Client: How does a nanobody grip a site where acidic side chains sit among glycines, prolines and small hydrophobic patches? My target is a ChrR-like cupin domain-containing protein.

Target sequence: MPVTKEHREFHAIAMSGDGWQLPEGYKPGGGVDEKILSGSLDPEQRQGSRTRLLRFQPGVFTTKPFVHDYWEEVFLLEGDLTVGNDEEGNGGEAFVAPTYACRPPGVYHGPFKSEGGCLLLEIHYYDPA

Starting nanobody: QVQLQESGGGLVQPGGSLRLSCAASGRISRPDRMSWFRQAPGKEREFVAVAFGLVSYAFYADSVQGRFTVSRDDAKNTVYLQMNSLKPEDTAVYYCAIVTYEDGKIGNTYWGQGTQVTVSS

Computed backbone of the complex, before any changes:
Amino acid sequence: MPVTKEHREFHAIAMSGDGWQLPEGYKPGGGVDEKILSGSLDPEQRQGSRTRLLRFQPGVFTTKPFVHDYWEEVFLLEGDLTVGNDEEGNGGEAFVAPTYACRPPGVYHGPFKSEGGCLLLEIHYYDPA
Amino acid sequence: QVQLQESGGGLVQPGGSLRLSCAASGRISRPDRMSWFRQAPGKEREFVAVAFGLVSYAFYADSVQGRFTVSRDDAKNTVYLQMNSLKPEDTAVYYCAIVTYEDGKIGNTYWGQGTQVTVSS
Repeated sequence: MPVTKEHREFHAIAMSGDGWQLPEGYKPGGGVDEKILSGSLDPEQRQGSRTRLLRFQPGVFTTKPFVHDYWEEVFLLEGDLTVGNDEEGNGGEAFVAPTYACRPPGVYHGPFKSEGGCLLLEIHYYDPA
Repeated sequence: QVQLQESGGGLVQPGGSLRLSCAASGRISRPDRMSWFRQAPGKEREFVAVAFGLVSYAFYADSVQGRFTVSRDDAKNTVYLQMNSLKPEDTAVYYCAIVTYEDGKIGNTYWGQGTQVTVSS
């Protein structure tokens, strides 16, 4: 069955509590969480789309680059994000909201750091069949 | 260039409340990130809360969610931490921190000197 998004009109988004979870590929207890707003991906069928919020606590960094087989569009809504830090969280190129990234399938990106903490809106999707 | 001074710490019984304040000297702009950290004796400094300005919400450590509320008053260059339902494990020195942004770039991170909170019967 193809993965689809259901119609959902304007509604308040709870920024705490239920629905905030550890994102795939992130370290447990590492200070990054996600909230899925709509949709899902089926990696075996290479279908679907997903929209999520992603956020970093202040001072959090990751240590390894990411890569995936779907498109990723990212809008930095608030705060800062550094791309390309080393394993100790040093270096990289810093960006401050608002900023935007578009990543085709197969593009390596990261690691990431946020000095002040940040909130991201991310859209993930496979090409239509 | 920004100096931070925390206040409002003290001794309180379990279940009690305290309100911490952090006053900034120098310019604070709306995009700047204002947050609270704490450090208990013999432990690493840990994140407590950060105020985000997008929809007037905050992000909290799991251990304080539902009990603590962070807010900011930009007109007074002050960030607050309302702490309710305090537990002995909340005992720590509490630090405020600000990350500044200027001209689309990260500026500096400034830390306060800390204020002691002790929760004990």

Consultant: It has to cover the nonpolar surface while leaving charged and backbone groups with partners or water. Numbering each chain sequentially, the binder's Phe37, Phe47 and Val50 surround the target's Pro58, CDR2 runs alongside its Glu78, and CDR3 reaches its Asp80, Val96 and Glu115. All structures and binding effects here come from computation rather than measurement.

Client: Is V55I, in CDR2, likely to strengthen binding?

Consultant: Yes, likely. Val55 has no steady contact, whereas the longer Ile55 rests against the target's Leu77 and Glu78 and makes a backbone hydrogen bond to Glu78. The binder's Phe52 loses touch with target Leu119. The loop may simply sit better overall, and this mutant becomes the current lead.

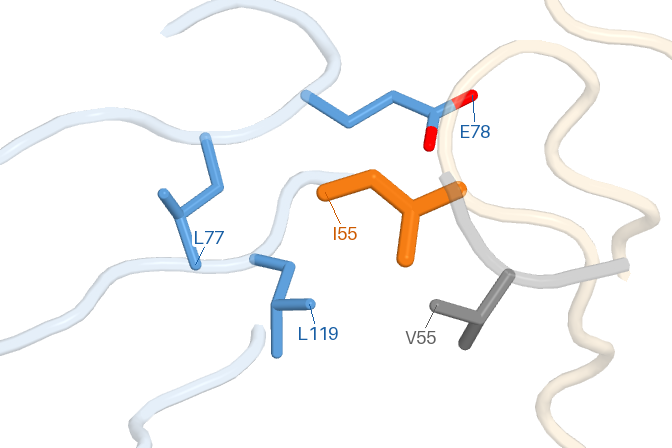
V55I near Leu77, Glu78 and Leu119, with the old side chain gray, the new one orange and target residues blue. Dashes in these pictures mark polar contacts in a single prediction; the text goes by what most predictions agree on, which may be fewer bonds.

Client: Would you expect Y101H with I106F, both in CDR3, to help engagement?

Consultant: No, they should hinder it severely. In the current lead, Tyr101 covers the target's Gly79, Asp80 and Val96 and hydrogen-bonds to Asp80, while Ile106 meets its Asp80, Ala94 and Glu115. The mutant cannot be placed reliably, so its contacts are unknown.

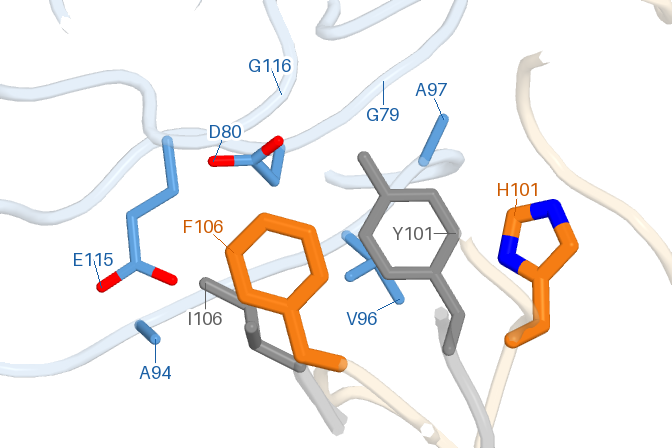
Y101H and I106F near target Asp80, Ala94, Val96 and Glu115.

Client: What is the expected affinity change for S35I, L54P and I106L?

Consultant: A large decrease, with no dependable bound arrangement. Ser35 in CDR1 only grazes target Pro58, but Leu54 in CDR2 makes a backbone hydrogen bond to target Glu78. Proline could distort that backbone, and leucine branches differently from Ile106, though the effects cannot be separated.

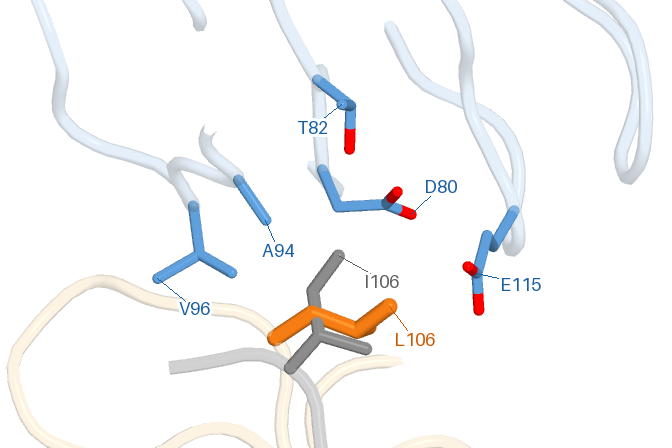
I106L near target Asp80, Ala94 and Glu115.

Client: What do V50A, I55N and Y101S do to the strength of the complex?

Consultant: They are predicted to weaken it greatly, and no trustworthy structure emerges. Each shrinks or polarizes a contacting side chain: Val50 at target Pro58, Ile55 at target Leu77, and Tyr101 at target Val96. Lost nonpolar coverage is a plausible cause.

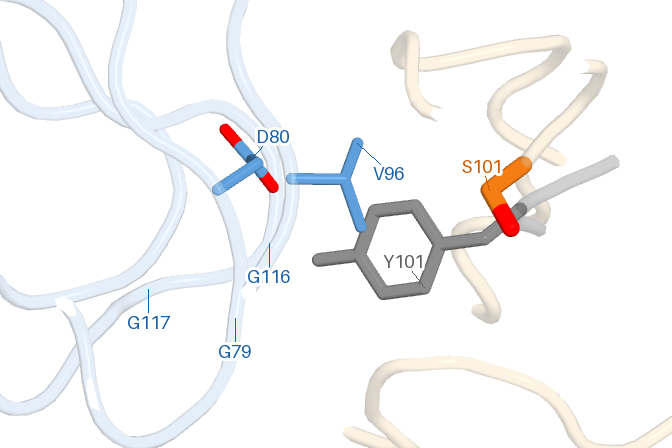
Y101S, overlaid on the current lead's complex, near target Gly79, Asp80 and Val96.

Client: Are G53S and Y101A likely to strengthen binding?

Consultant: No, they probably weaken it sharply. Gly53 in CDR2 hydrogen-bonds through its backbone to target Glu78, and serine allows less backbone freedom. Ala101 lacks the ring that covers target Val96. Either could matter, but where this mutant sits is uncertain.

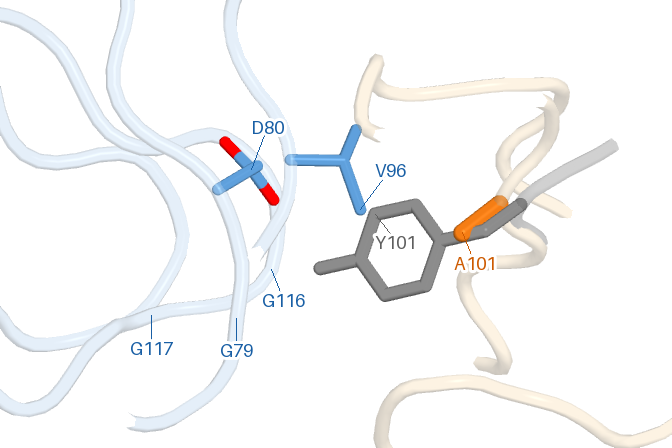
Y101A, overlaid on the current lead's complex, near target Gly79, Asp80 and Val96.

Client: Would you expect G104T and I106R in CDR3 to help?

Consultant: No, they should hinder engagement badly. Gly104 just brushes target Val96, and Ile106 lies between target Asp80 and Glu115. Arginine looks suited to those acids, yet no convincing complex is predicted, so there are no new contacts to interpret.

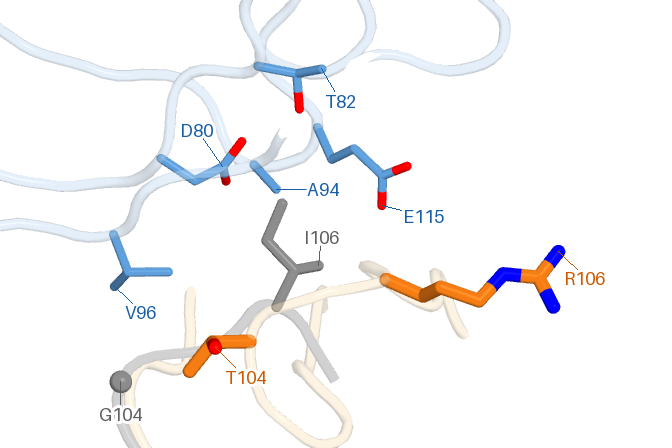
I106R and G104T, overlaid on the current lead's complex, near target Asp80, Val96 and Glu115.

Client: What affinity change is expected for G53K, A58E and F59Y in CDR2?

Consultant: A large decrease. Lys53 keeps the backbone bond to target Glu78. Glu58 loses alanine's faint contact with target Met15 and Arg55. Tyr59 still meets the target's Arg55 and Gln57, but not its Asp33 and Phe56 as Phe59 does. That thinner coverage may contribute.

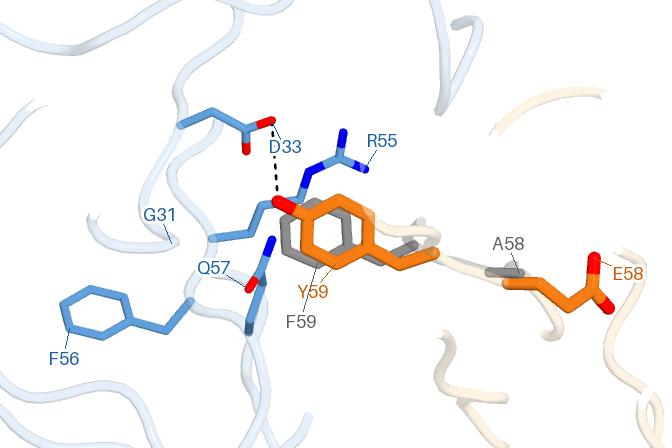
F59Y and A58E near target Asp33, Arg55, Phe56 and Gln57.

Client: What does T100V in CDR3 do to the complex?

Consultant: It weakens it greatly in the prediction. Neither side chain steadily touches the target, so the effect seems indirect. The binder's Arg33 loses its salt bridge to target Glu78, and Gly53 its backbone bond there. New contacts from Arg33 to target Gly79 and from Tyr101 to the target's Asp80 backbone apparently do not compensate.

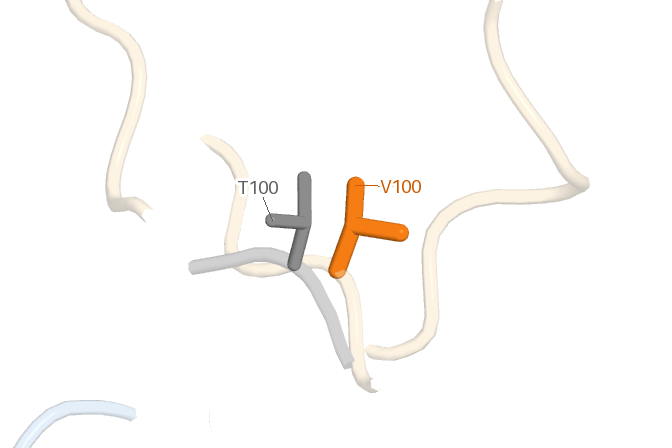
T100V, with no target residue close enough to draw.

Client: Are I55G and F59W likely to strengthen binding?

Consultant: Yes, likely. Gly55 gives up isoleucine's contacts, and neighbouring Leu54 shifts from target Glu78 to Leu77. Trp59 keeps phenylalanine's partners and also reaches target Gly31. The broader ring or the freer loop could be responsible, and both enter the current lead.

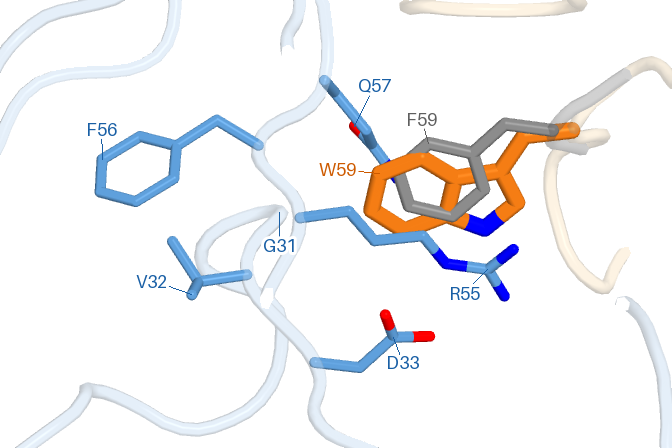
F59W near target Gly31, Asp33, Arg55, Phe56 and Gln57.

Client: Would you expect V50Y and Y57R in CDR2 to help engagement?

Consultant: No, they should hinder it. Tyr50 keeps valine's contact with target Pro58, adding Gly117 and a hydrogen bond to the Gly116 backbone. Arg57 stays on target Met15 and bonds to the Ile13 backbone. However, the binder's Phe52 moves from target Gly117 and Cys118 to Met15 and Leu119, which suggests crowding.

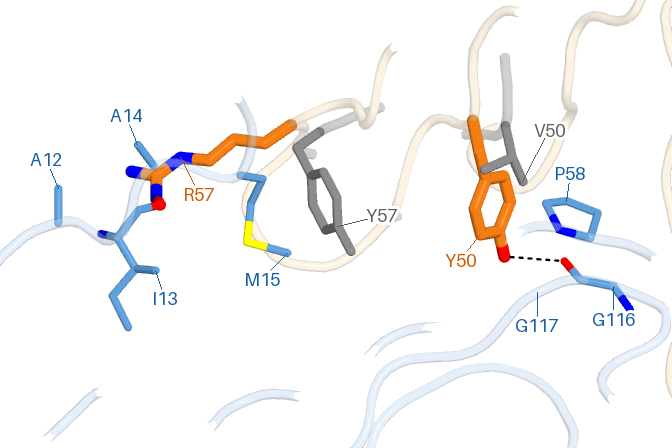
V50Y and Y57R near target Ile13, Met15, Pro58 and Gly116.

Client: What is the expected affinity change for R33G, Y57H and Y101S?

Consultant: A decrease. Gly33 in CDR1 loses arginine's salt bridge to target Glu78 and only skims Gly116. Ser101 retains just target Val96, while His57 keeps target Met15 and adds Leu119. The binder's Asp32 also approaches target Asp80, so repulsion may compound the lost coverage.

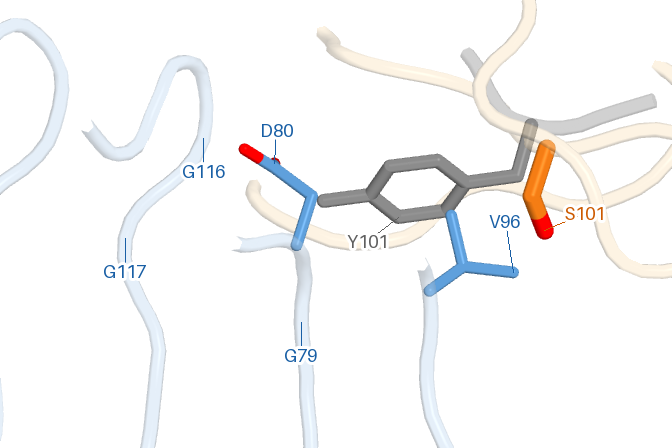
Y101S near target Gly79, Asp80 and Val96.

Client: What do R33S and G55I do to the strength of the complex?

Consultant: They are predicted to strengthen it, and this becomes the current lead. Ser33 trades the salt bridge for a hydrogen bond to the target's Gly116 backbone, which a short hydroxyl side chain can approach closely. Ile55 regains its backbone bond to target Glu78 as Gly53 loses its own, and the binder's Thr109 bonds to target Glu115. The salt bridge appears dispensable.

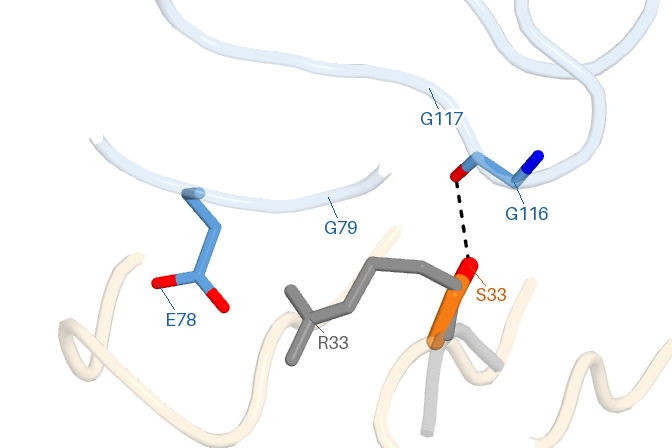
R33S near target Glu78, Gly79 and Gly116.

Client: Is I55P likely to strengthen binding?

Consultant: No, it is probably neutral. Pro55 loses isoleucine's contacts with target Glu78, and the binder's Leu54 loses its backbone bond there too. The contacts do not explain this tolerance, which cautions against crediting those bonds for earlier gains. The current lead keeps Ile55.

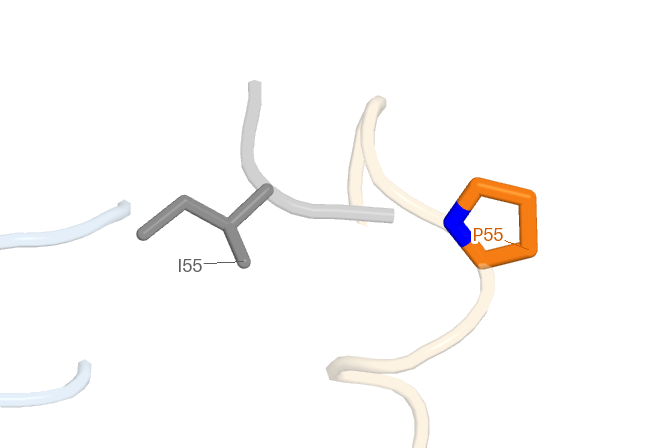
I55P, with the old binder overlaid on the new complex and no target residue close enough to draw.

Client: Would you expect F52K in CDR2 and V99R in CDR3 to help?

Consultant: No, they should hinder engagement severely. Lys52 replaces a ring lying on target Glu78 and Gly117, and bonds to the Gly116 and Gly117 backbone. Arg99 replaces a valine on target Glu115 and Gly116, forming salt bridges with Asp80 and Glu115. Meanwhile, the binder's Tyr101 loses contacts with Asp80. The new bonds may not repay the cost of stripping water from these charges.

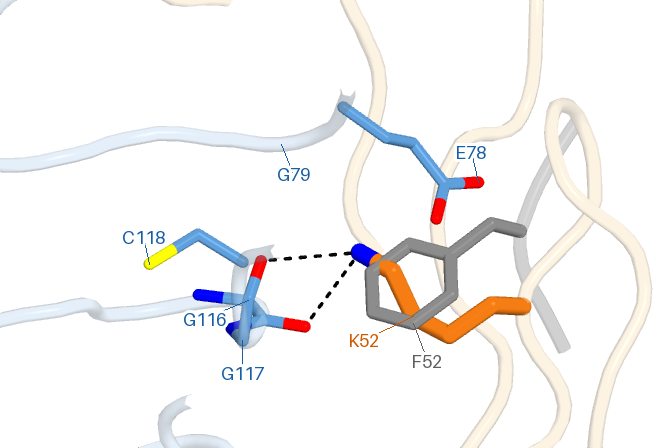
F52K near target Glu78, Gly116 and Gly117.

Client: What affinity change is expected for D32E, W59F and Y101W?

Consultant: An increase, so all three join the current lead. In CDR1, Asp32 sits near the like-charged target Glu78. The longer Glu32 reaches target Gly79 and Asp80 and bonds to the Asp80 backbone, although it still neighbours an acid. Phe59 loses target Phe56, and Trp101 keeps only target Val96. Elsewhere, the binder's Leu54, Ser56 and Tyr57 gain contacts with target Pro98, Glu78 and Arg55 respectively, so the benefit may be spread across the interface.

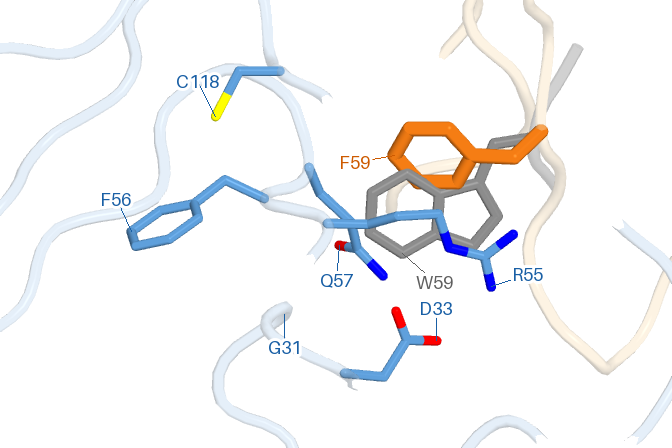
W59F near target Arg55, Phe56 and Gln57.

Client: What do E32D, L54H and T109K do to the complex?

Consultant: They should weaken it greatly. Asp32 loses the bond to the target's Asp80 backbone but stays near its charge. His54 loses leucine's backbone bond to target Glu78 and its contact with Ala97 and Pro98. These losses seem to outweigh the salt bridge that Lys109 in CDR3 makes with target Glu115, threonine's hydrogen-bond partner.

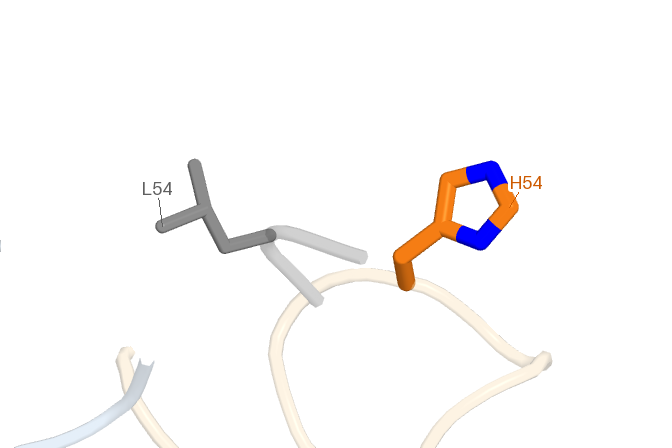
L54H, with the old binder overlaid on the new complex and no target residue close enough to draw.

Client: Are I55Y, S56R and I106E likely to strengthen binding?

Consultant: No, they probably weaken it sharply. Tyr55 preserves isoleucine's contacts with target Glu78, but Arg56 loses serine's backbone bond there. Glu106 leaves the target's Asp80, Ala94 and Glu115, plausibly repelled by the acids, and the binder's Glu32 pulls back from target Gly79 and Asp80.

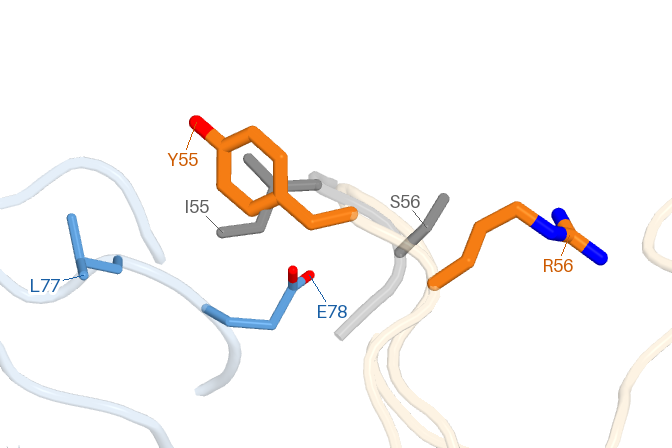
I55Y and S56R near target Leu77 and Glu78.

Client: Which design comes out best overall?

Consultant: The current lead, which differs from the start by D32E, R33S, V55I and Y101W. It is predicted to bind far better, with a confidently modelled interface.

Its sequence: QVQLQESGGGLVQPGGSLRLSCAASGRISRPESMSWFRQAPGKEREFVAVAFGLISYAFYADSVQGRFTVSRDDAKNTVYLQMNSLKPEDTAVYYCAIVTWEDGKIGNTYWGQGTQVTVSS

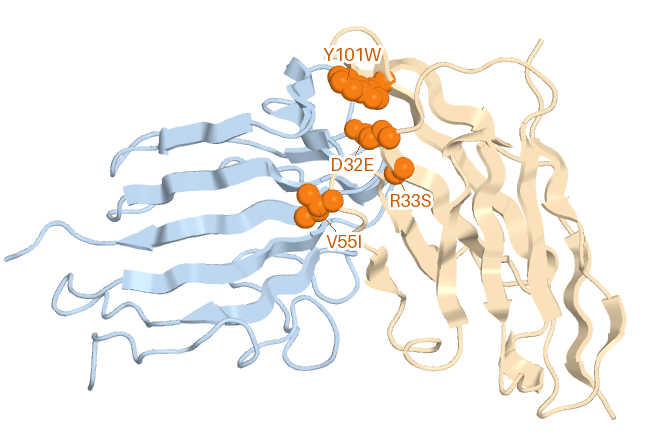
The whole final complex, with the target pale blue, the binder pale orange and side chains that differ from the start as orange spheres.

Client: So what does this target want from a binder?

Consultant: The predictions favor nonpolar coverage and hydrogen bonds involving backbone, despite the site's acidity. In the best design, the binder's Phe37, Phe47 and Val50 surround target Pro58, Phe52 lies on target Gly117, and Leu54 meets target Pro98. Aromatic rings suit binder positions 57 and 59, by target Arg55, and position 101, over target Val96. The aliphatic Val99 and Ile106 suit the surface around target Glu115. The binder's polar contacts include Glu32 and Ser33 to the target backbone, Thr109 to Glu115, and the CDR2 backbone to Glu78, where position 55 is fairly tolerant.

The predictions disfavor adding lysine or arginine merely to match the acids, shrinking binder position 101, and replacing Gly53, Leu54 or Ile106, although all that evidence comes from combined substitutions. The one isolated loss, T100V, argues for keeping Thr100 even though it makes no steady contact with the target.